Reshaping a minibinder against a flavin reductase-like protein

The target is a flavin reductase-like domain-containing protein. Its binding site spans a strand around Ile32, a helix and loop from Pro78 to Gly88, and a helical patch around Tyr152 and Tyr155.

Target sequence: MSAQDINEGLHYVTYGLYIVTTADEGKQNGLIVNTVFQVTAEPARVAISVNKKSLTHEMITKSRVFAAMPLEQQTPLPFIGIFGFRTGRTFDKLAKVPHKTGFLGCPIVTEHTLSYMEIEVCQTLDVGSHTLFVGEVKDAGVIKPQGTALTYAYYHDVIKGKTPAGATHL

The starting binder has 83 residues: SRRYRRALSEALQAVGARLFEVNLRRDGSFGDPPDDPEQRAYLASILREAAREFPEVESPGFSFRSLAERGLTYSEFDDLLMA

Predicted structure:
């Protein structure tokens, strides 16, 4: 079994694309996550996998709350970049992004998002480079009814296909 | 010119889209990047590809090849993308 076999097999795992946010002691941050999934229905529980090096990981560990917002299919790359290319350690990502304050204090991004779920963490699992945060949905709502969710497959097969060939290490 | 600036903007967005994919494949998340040699290498590799794919934006005032040689951080790249 080769590393190439593993990578090729993993290519067909399906993902959405989400903004995940949190707030702690007056600070706010967020990032883009594709590893959001519902774990149980009753009670409604959601898990996310977040890199331990991120400020968002540090903040969720302390605050025990986060919000997840599925992105709409037509979300422009510069908007994704606000959450992706900058570190929240030196840049307030929410400063010019339309949002409201959620029931648990998380920023709820209201532009390019279809819905929100605000979650209180109940369990965590250390998976090495990442922590799996599992929590119970305490509030939720629809932002853009009838919208189409942005998926990793759509990004890879449709959006990326409109750009030149990528780096050789992909 | 307006045509040049549009071409440059499209080329920068292509690089950004590739960076987004690289980070998702690697980490499952995209944001709060640490400044480490591996991330700089991914960006440099993508900038070298962009130099070949968008020769029309190479100019005295802008060069993907020169940027790849500098070893940009993601924050430095975002400054270009947002300009």
């Amino acid at each position: 079994m080769s590393a190439q076999d593993i990578n090729e097999g993993l290519h067909y795992v399906t993902y959405g694309l989400y903004i995940v946010t949190t707030a702690d002691e007056g600070k706010q941050n967020g990032l883009i996550v594709n590893t959001v999934f519902q774990v149980t229905a009753e009670p409604a529980r959601v898990a996310i996998s977040v890199n331990k090096k991120s400020l968002t990981h540090e903040m969720i560990t302390k605050s025990r709350v986060f919000a997840a917002m599925p992105l709409e299919q037509q979300t422009p790359l510069p908007f994704i970049g606000i959450f992706g290319f900058r570190t929240g350690r030196t840049f307030d990502k929410l400063a010019k992004v339309p949002h409201k304050t959620g029931f648990l204090g998380c920023p709820i991004v209201t532009e390019h998002t279809l819905s929100y779920m605000e979650i209180e963490v109940c369990q965590t699992l250390d998976v090495g480079s990442h922590t799996l945060f599992v929590g119970e949905v305490k509030d939720a709502g629809v932002i853009k009814p009838q919208g189409t969710a942005l998926t990793y497959a759509y990004y890879h097969d449709v959006i990326k296909g409109k750009t030149p060939a990528g780096a050789t290490h992909l | 010119s307006r045509r040049y600036r549009r071409a440059l903007s499209e080329a920068l967005q292509a690089v950004g889209a590739r960076l987004f994919e690289v980070n998702l494949r690697r980490d499952g998340s995209f944001g709060d990047p640490p400044d480490d040699p591996e991330q700089r290498a991914y960006l440099a590799s993508i900038l070298r590809e962009a130099a070949r794919e968008f020769p029309e934006v190479e100019s005295p005032g802008f060069s993907f090849r020169s940027l790849a040689e500098r070893g940009l951080t993601y924050s430095e790249f975002d400054d270009l993308l947002m300009a």

Every structure and outcome here comes from computation, with nothing measured experimentally. Each candidate carries substitutions in the binder and is compared with the parent, the best design so far.

What does serine 75 to aspartate do? It is predicted to be tolerated. The serine, in the binder's fourth helix, only grazes target Phe85 and Arg86. Aspartate hydrogen bonds to the backbone of target Thr87, but brings no net gain, and the parent stays.

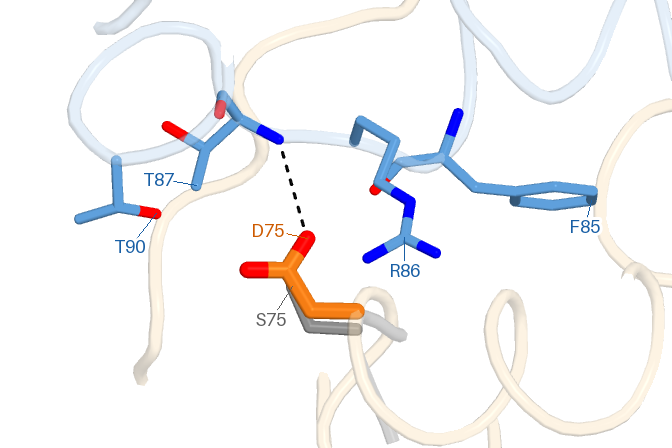
Serine 75 to aspartate near target Phe85, Arg86 and Thr87, with the old side chain gray, the new one orange and target residues blue. The close-ups each come from a single predicted structure, whose polar contacts are dashed; a bond that most other predictions lack is treated as absent in the text.

How about glutamate 21 to tyrosine with leucine 24 to arginine? The pair is predicted to be severely damaging. In the parent's first helix, Glu21 forms a salt bridge with target Lys160 and a hydrogen bond to His156, while Leu24 rests against target Leu17, Asn34 and Tyr152. The candidate has no reliable pose. Losing the acid or crowding a charge into the leucine's space could each be responsible.

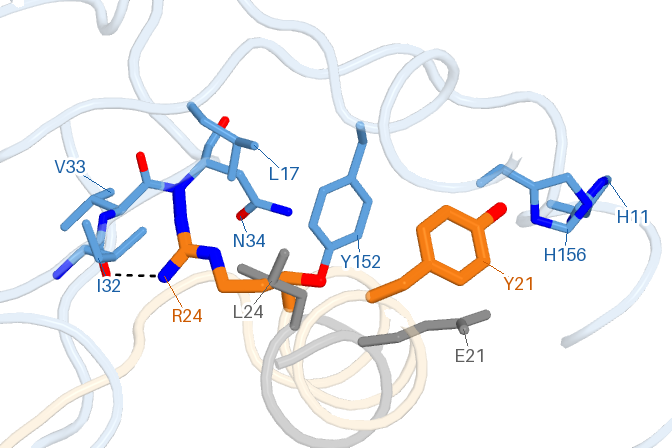
Glutamate 21 to tyrosine and leucine 24 to arginine, with target Leu17, Asn34, Tyr152 and His156.

What follows from alanine 14 to glutamine plus aspartate 32 to valine? This is predicted to be damaging. Binder Ala14 touches target Thr163 from the first helix. Binder Asp32, in the following loop, hydrogen bonds to target Asn29, Thr56 and several backbone groups, and pairs with Lys93. Valine's side chain can make none of those bonds, which makes it the likelier culprit, but the pose is uncertain and neither substitution is tested alone.

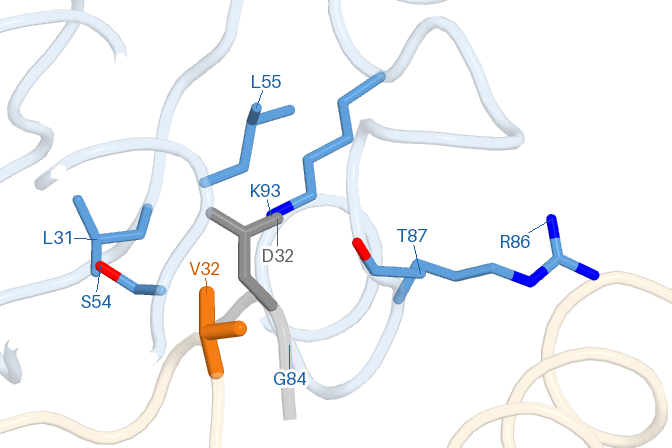
Aspartate 32 to valine, with target Ser54, Leu55, Arg86 and Lys93.

And valine 22 to isoleucine with leucine 24 to alanine? These first-helix substitutions are predicted to be tolerated, and are not kept. Position 22 has no lasting target contact either way. Binder Ala24 loses target Leu17 but still touches Tyr152, and its backbone bonds to Asn34, suggesting that leucine's bulk is dispensable.

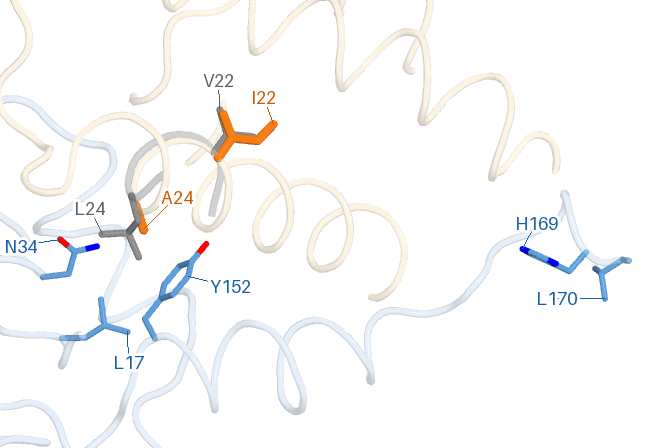
Valine 22 to isoleucine and leucine 24 to alanine, with target Leu17, Asn34 and Tyr152.

Next, what about leucine 19 to serine and isoleucine 46 to valine? Together they are predicted to be highly damaging, leaving no dependable pose. The parent's Leu19, in the first helix, lies against target Phe85, a ring that a small polar serine would cover poorly. Binder Ile46, in the second helix, has no steady target contact, though shortening it might disturb the fold.

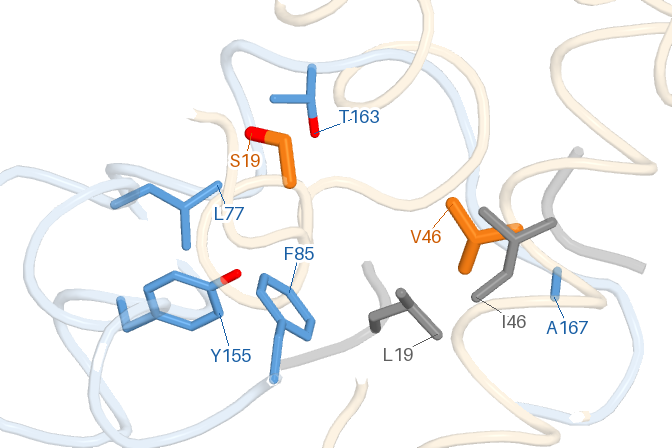
Leucine 19 to serine and isoleucine 46 to valine, overlaid on the parent's pose, with target Leu77, Phe85 and Tyr155.

Does glutamine 13 to asparagine change anything? It is predicted to be neutral, so the parent stands. This first-helix glutamine brushes target Leu77 and Pro78, and the shorter amide brushes only Leu77, so little seems to be at stake.

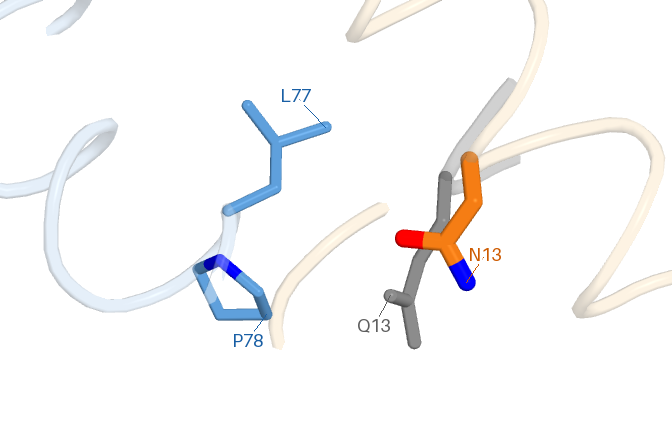
Glutamine 13 to asparagine beside target Leu77 and Pro78.

What happens with glycine 28 to asparagine? It is predicted to be advantageous. The glycine, in the binder's loop, offers only a backbone hydrogen bond to target Asn34. Asparagine keeps that, adds another bond to Asn34 and packs against target Thr35. An amide suits these polar neighbors, which probably explains the gain. This candidate becomes the parent.

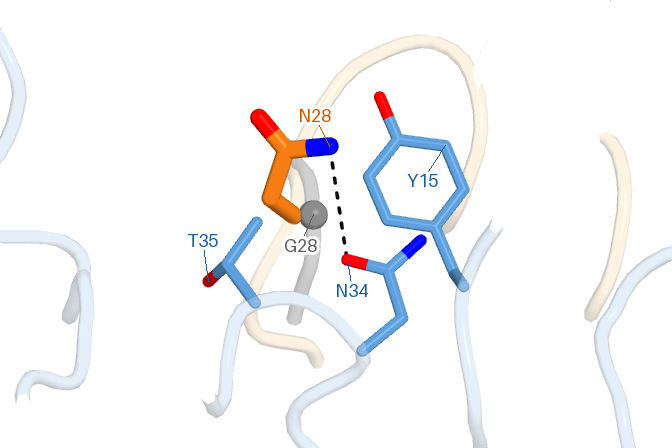
Glycine 28 to asparagine, with target Tyr15, Asn34 and Thr35.

How do phenylalanine 30 to alanine and glycine 31 to alanine fare? This loop pair is predicted to be damaging. Binder Phe30 makes a backbone bond with target Ile32 and packs against Gly84 and Phe85, whereas alanine scarcely reaches the surface. Position 31 goes from glancing contacts to none that persist. Binder Asn28 also loses its backbone bond to target Asn34, suggesting that the loop loosens.

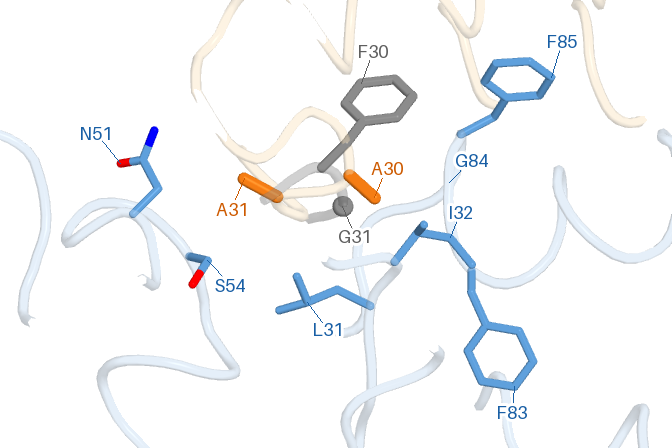
Phenylalanine 30 and glycine 31, each to alanine, with target Ile32, Gly84 and Phe85.

What about glutamate 21 to aspartate? The substitution is predicted to be tolerated, though it is not adopted. The shorter acid gives up target His156 but retains the salt bridge to Lys160 and a hydrogen bond to Tyr152. Charge may matter more than length here.

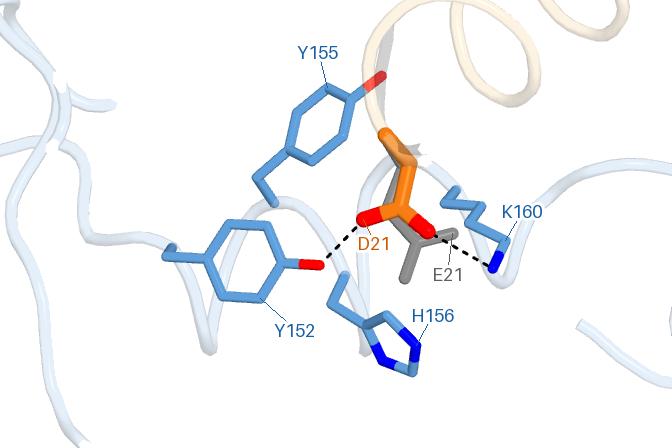
Glutamate 21 to aspartate, with target Tyr152, His156 and Lys160.

What comes of phenylalanine 20 to methionine with aspartate 78 to phenylalanine? The combination is predicted to be strongly advantageous and becomes the parent. In the first helix, binder Met20 keeps the old ring's contacts with target Leu17, Ile80 and Tyr155 but releases Ile32, against which binder Phe30 now packs. In the fourth helix, binder Phe78 gives up the aspartate's salt bridge to target Arg86, still touches Phe85 and Arg86, and spreads onto Pro78, Gly81 and Ile82. Covering that nonpolar patch is a plausible source of the gain, although the two substitutions cannot be credited separately.

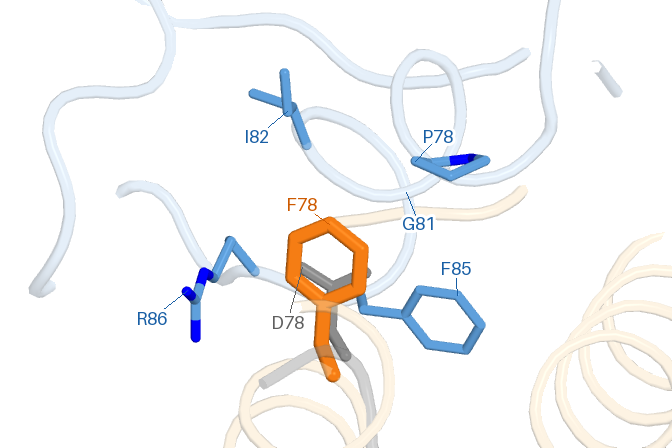
Aspartate 78 to phenylalanine, with target Pro78, Gly81, Ile82, Phe85 and Arg86.

Where does aspartate 27 to serine lead? It is predicted to be tolerated, and the parent is retained. At the end of the first helix, the aspartate hydrogen bonds to target Asn51 and His130. Serine keeps only the bond from its backbone to His130, so the side-chain bonds appear optional.

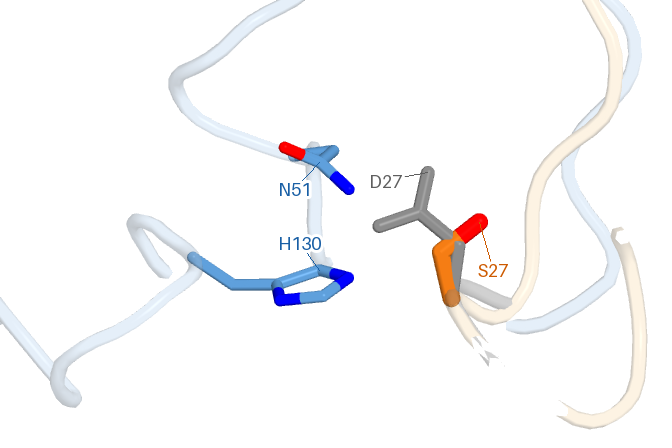
Aspartate 27 to serine near target Asn51 and His130.

What is the effect of phenylalanine 30 to tyrosine? It is predicted to be very damaging. The backbone bond to target Ile32 survives, but the ring no longer packs against Ile32 or Ile80, and binder Gly31 loses its backbone bond to target Gly84. The hydroxyl probably fits poorly among these hydrophobic side chains, displacing the ring.

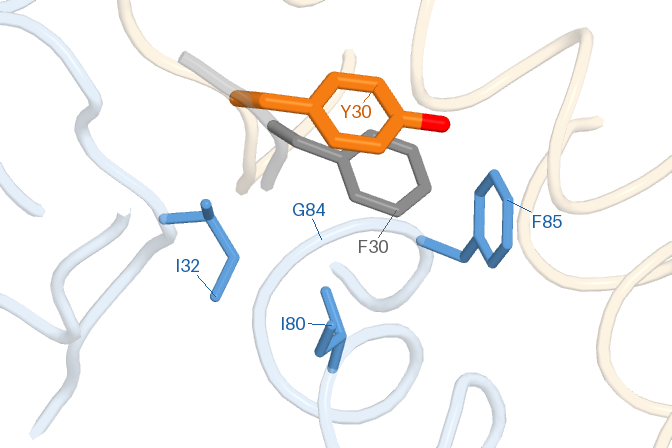
Phenylalanine 30 to tyrosine, with target Ile32, Ile80, Gly84 and Phe85.

How does glutamate 21 to serine compare? This one is predicted to be damaging. Serine bonds to target Tyr152 but loses His156 and Lys160. Set beside aspartate, this suggests a preference for an acid. The salt bridge cannot be the whole explanation, since it also disappears, without cost, in the binder Ser27 candidate.

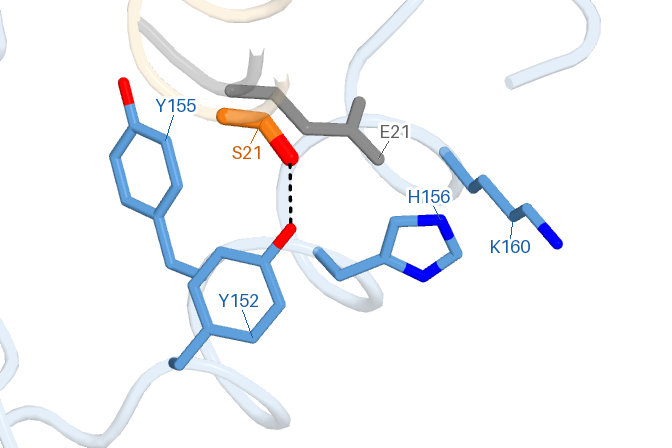
Glutamate 21 to serine, with target Tyr152, His156 and Lys160.

What about asparagine 28 to lysine together with leucine 81 to isoleucine? The pair is predicted to be severely damaging. Lysine keeps the backbone bond to target Asn34 and touches Tyr15 and Thr35, but lacks the amide's extra bond. In the fourth helix, binder Leu81 touches target Pro78, while isoleucine has no stable contact. Either change could contribute.

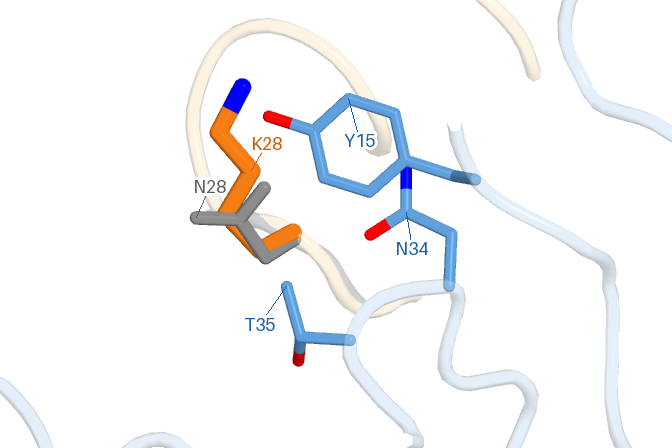
Asparagine 28 to lysine, with target Tyr15, Asn34 and Thr35.

And aspartate 27 to leucine, again with leucine 81 to isoleucine? Here too the result is predicted to be highly damaging. Binder Leu27 retains only the backbone bond to target His130, as serine does without penalty, and binder Ile81 again misses target Pro78. Suspicion falls on the shared isoleucine, whose branching suits helices less well, though a greasy leucine beside polar residues may also hurt.

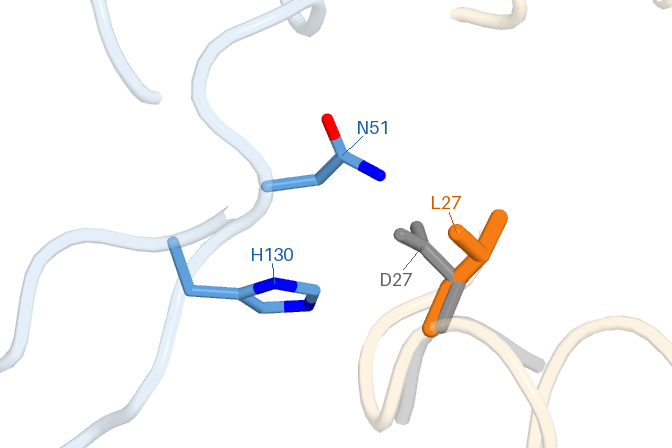
Aspartate 27 to leucine near target Asn51 and His130.

What do phenylalanine 30 to leucine and serine 75 to leucine produce? They are predicted to be very damaging together. Binder Leu30 holds target Ile32 and Gly84 but loses Ile80 and Phe85. Binder Ser75 hydrogen bonds to target Arg86 in this parent, while leucine only skims it. Both lost packing and lost bonds may count.

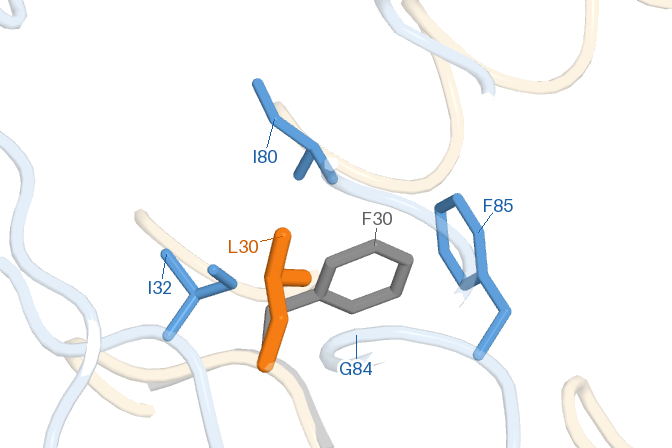
Phenylalanine 30 to leucine, with target Ile32, Ile80, Gly84 and Phe85.

How is phenylalanine 78 to tyrosine received? It is predicted to be tolerated, without displacing the parent. The ring keeps all its packing partners and gains a hydrogen bond to the backbone of target Pro78. Unlike at binder position 30, a hydroxyl seems to find room and a partner here.

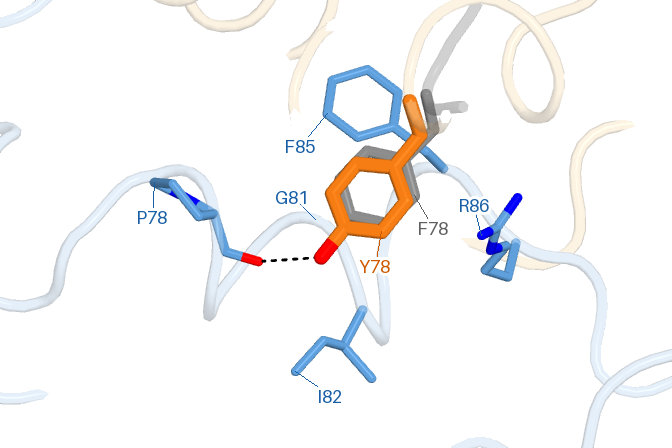
Phenylalanine 78 to tyrosine, with target Pro78, Ile82, Phe85 and Arg86.

What does glycine 31 to alanine do alone? It is predicted to be severely damaging. The parent's backbone bond from this position to target Gly84 disappears, as does the one between binder Asp32 and target Arg86. The loop probably needs glycine's small size or backbone freedom. The contacts do not explain why the earlier double alanine cost its own parent less.

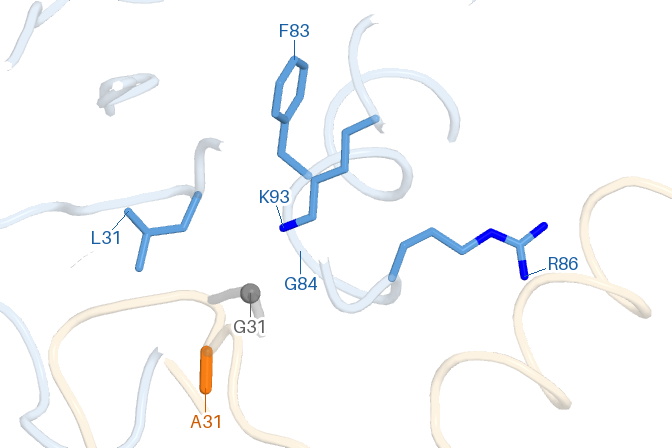
Glycine 31 to alanine, with target Phe83, Gly84 and Arg86.

The best design carries glycine 28 to asparagine, phenylalanine 20 to methionine and aspartate 78 to phenylalanine. Its modelled interface is confident, and it is predicted to be a large improvement on the start.

Final sequence: SRRYRRALSEALQAVGARLMEVNLRRDNSFGDPPDDPEQRAYLASILREAAREFPEVESPGFSFRSLAERGLTYSEFFDLLMA

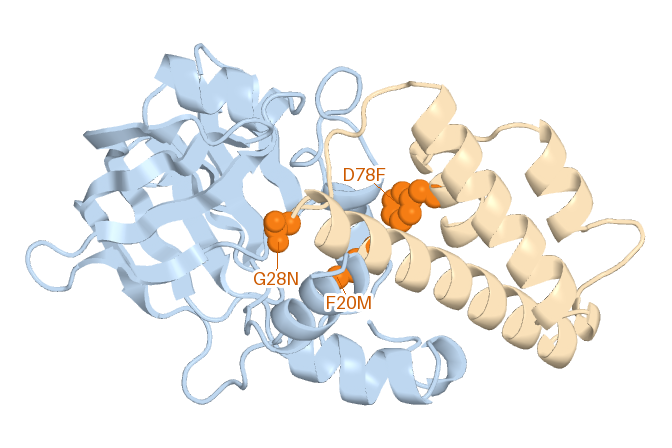
The final complex, with the target pale blue, the binder pale orange and side chains that differ from the start as orange spheres.

The predictions favor a binder loop lying close against the target, with backbone bonds to target Asn34, Ile32, Gly84 and Arg86. That loop does best with asparagine at 28, phenylalanine at 30 and glycine at 31, and Asp32 anchors a polar network worth preserving. Around it, they favor an aromatic ring at 78 alongside methionine at 20, and an acid at 21 facing target Lys160. Binder Leu19, Ser75 and Leu81 are prudent to keep, though their damaging replacements all come in pairs. Binder positions 13, 24 and 27 accept smaller side chains. The clearest things to avoid are a hydroxyl on the ring at 30, even a methyl at 31, and serine in place of the acid at 21.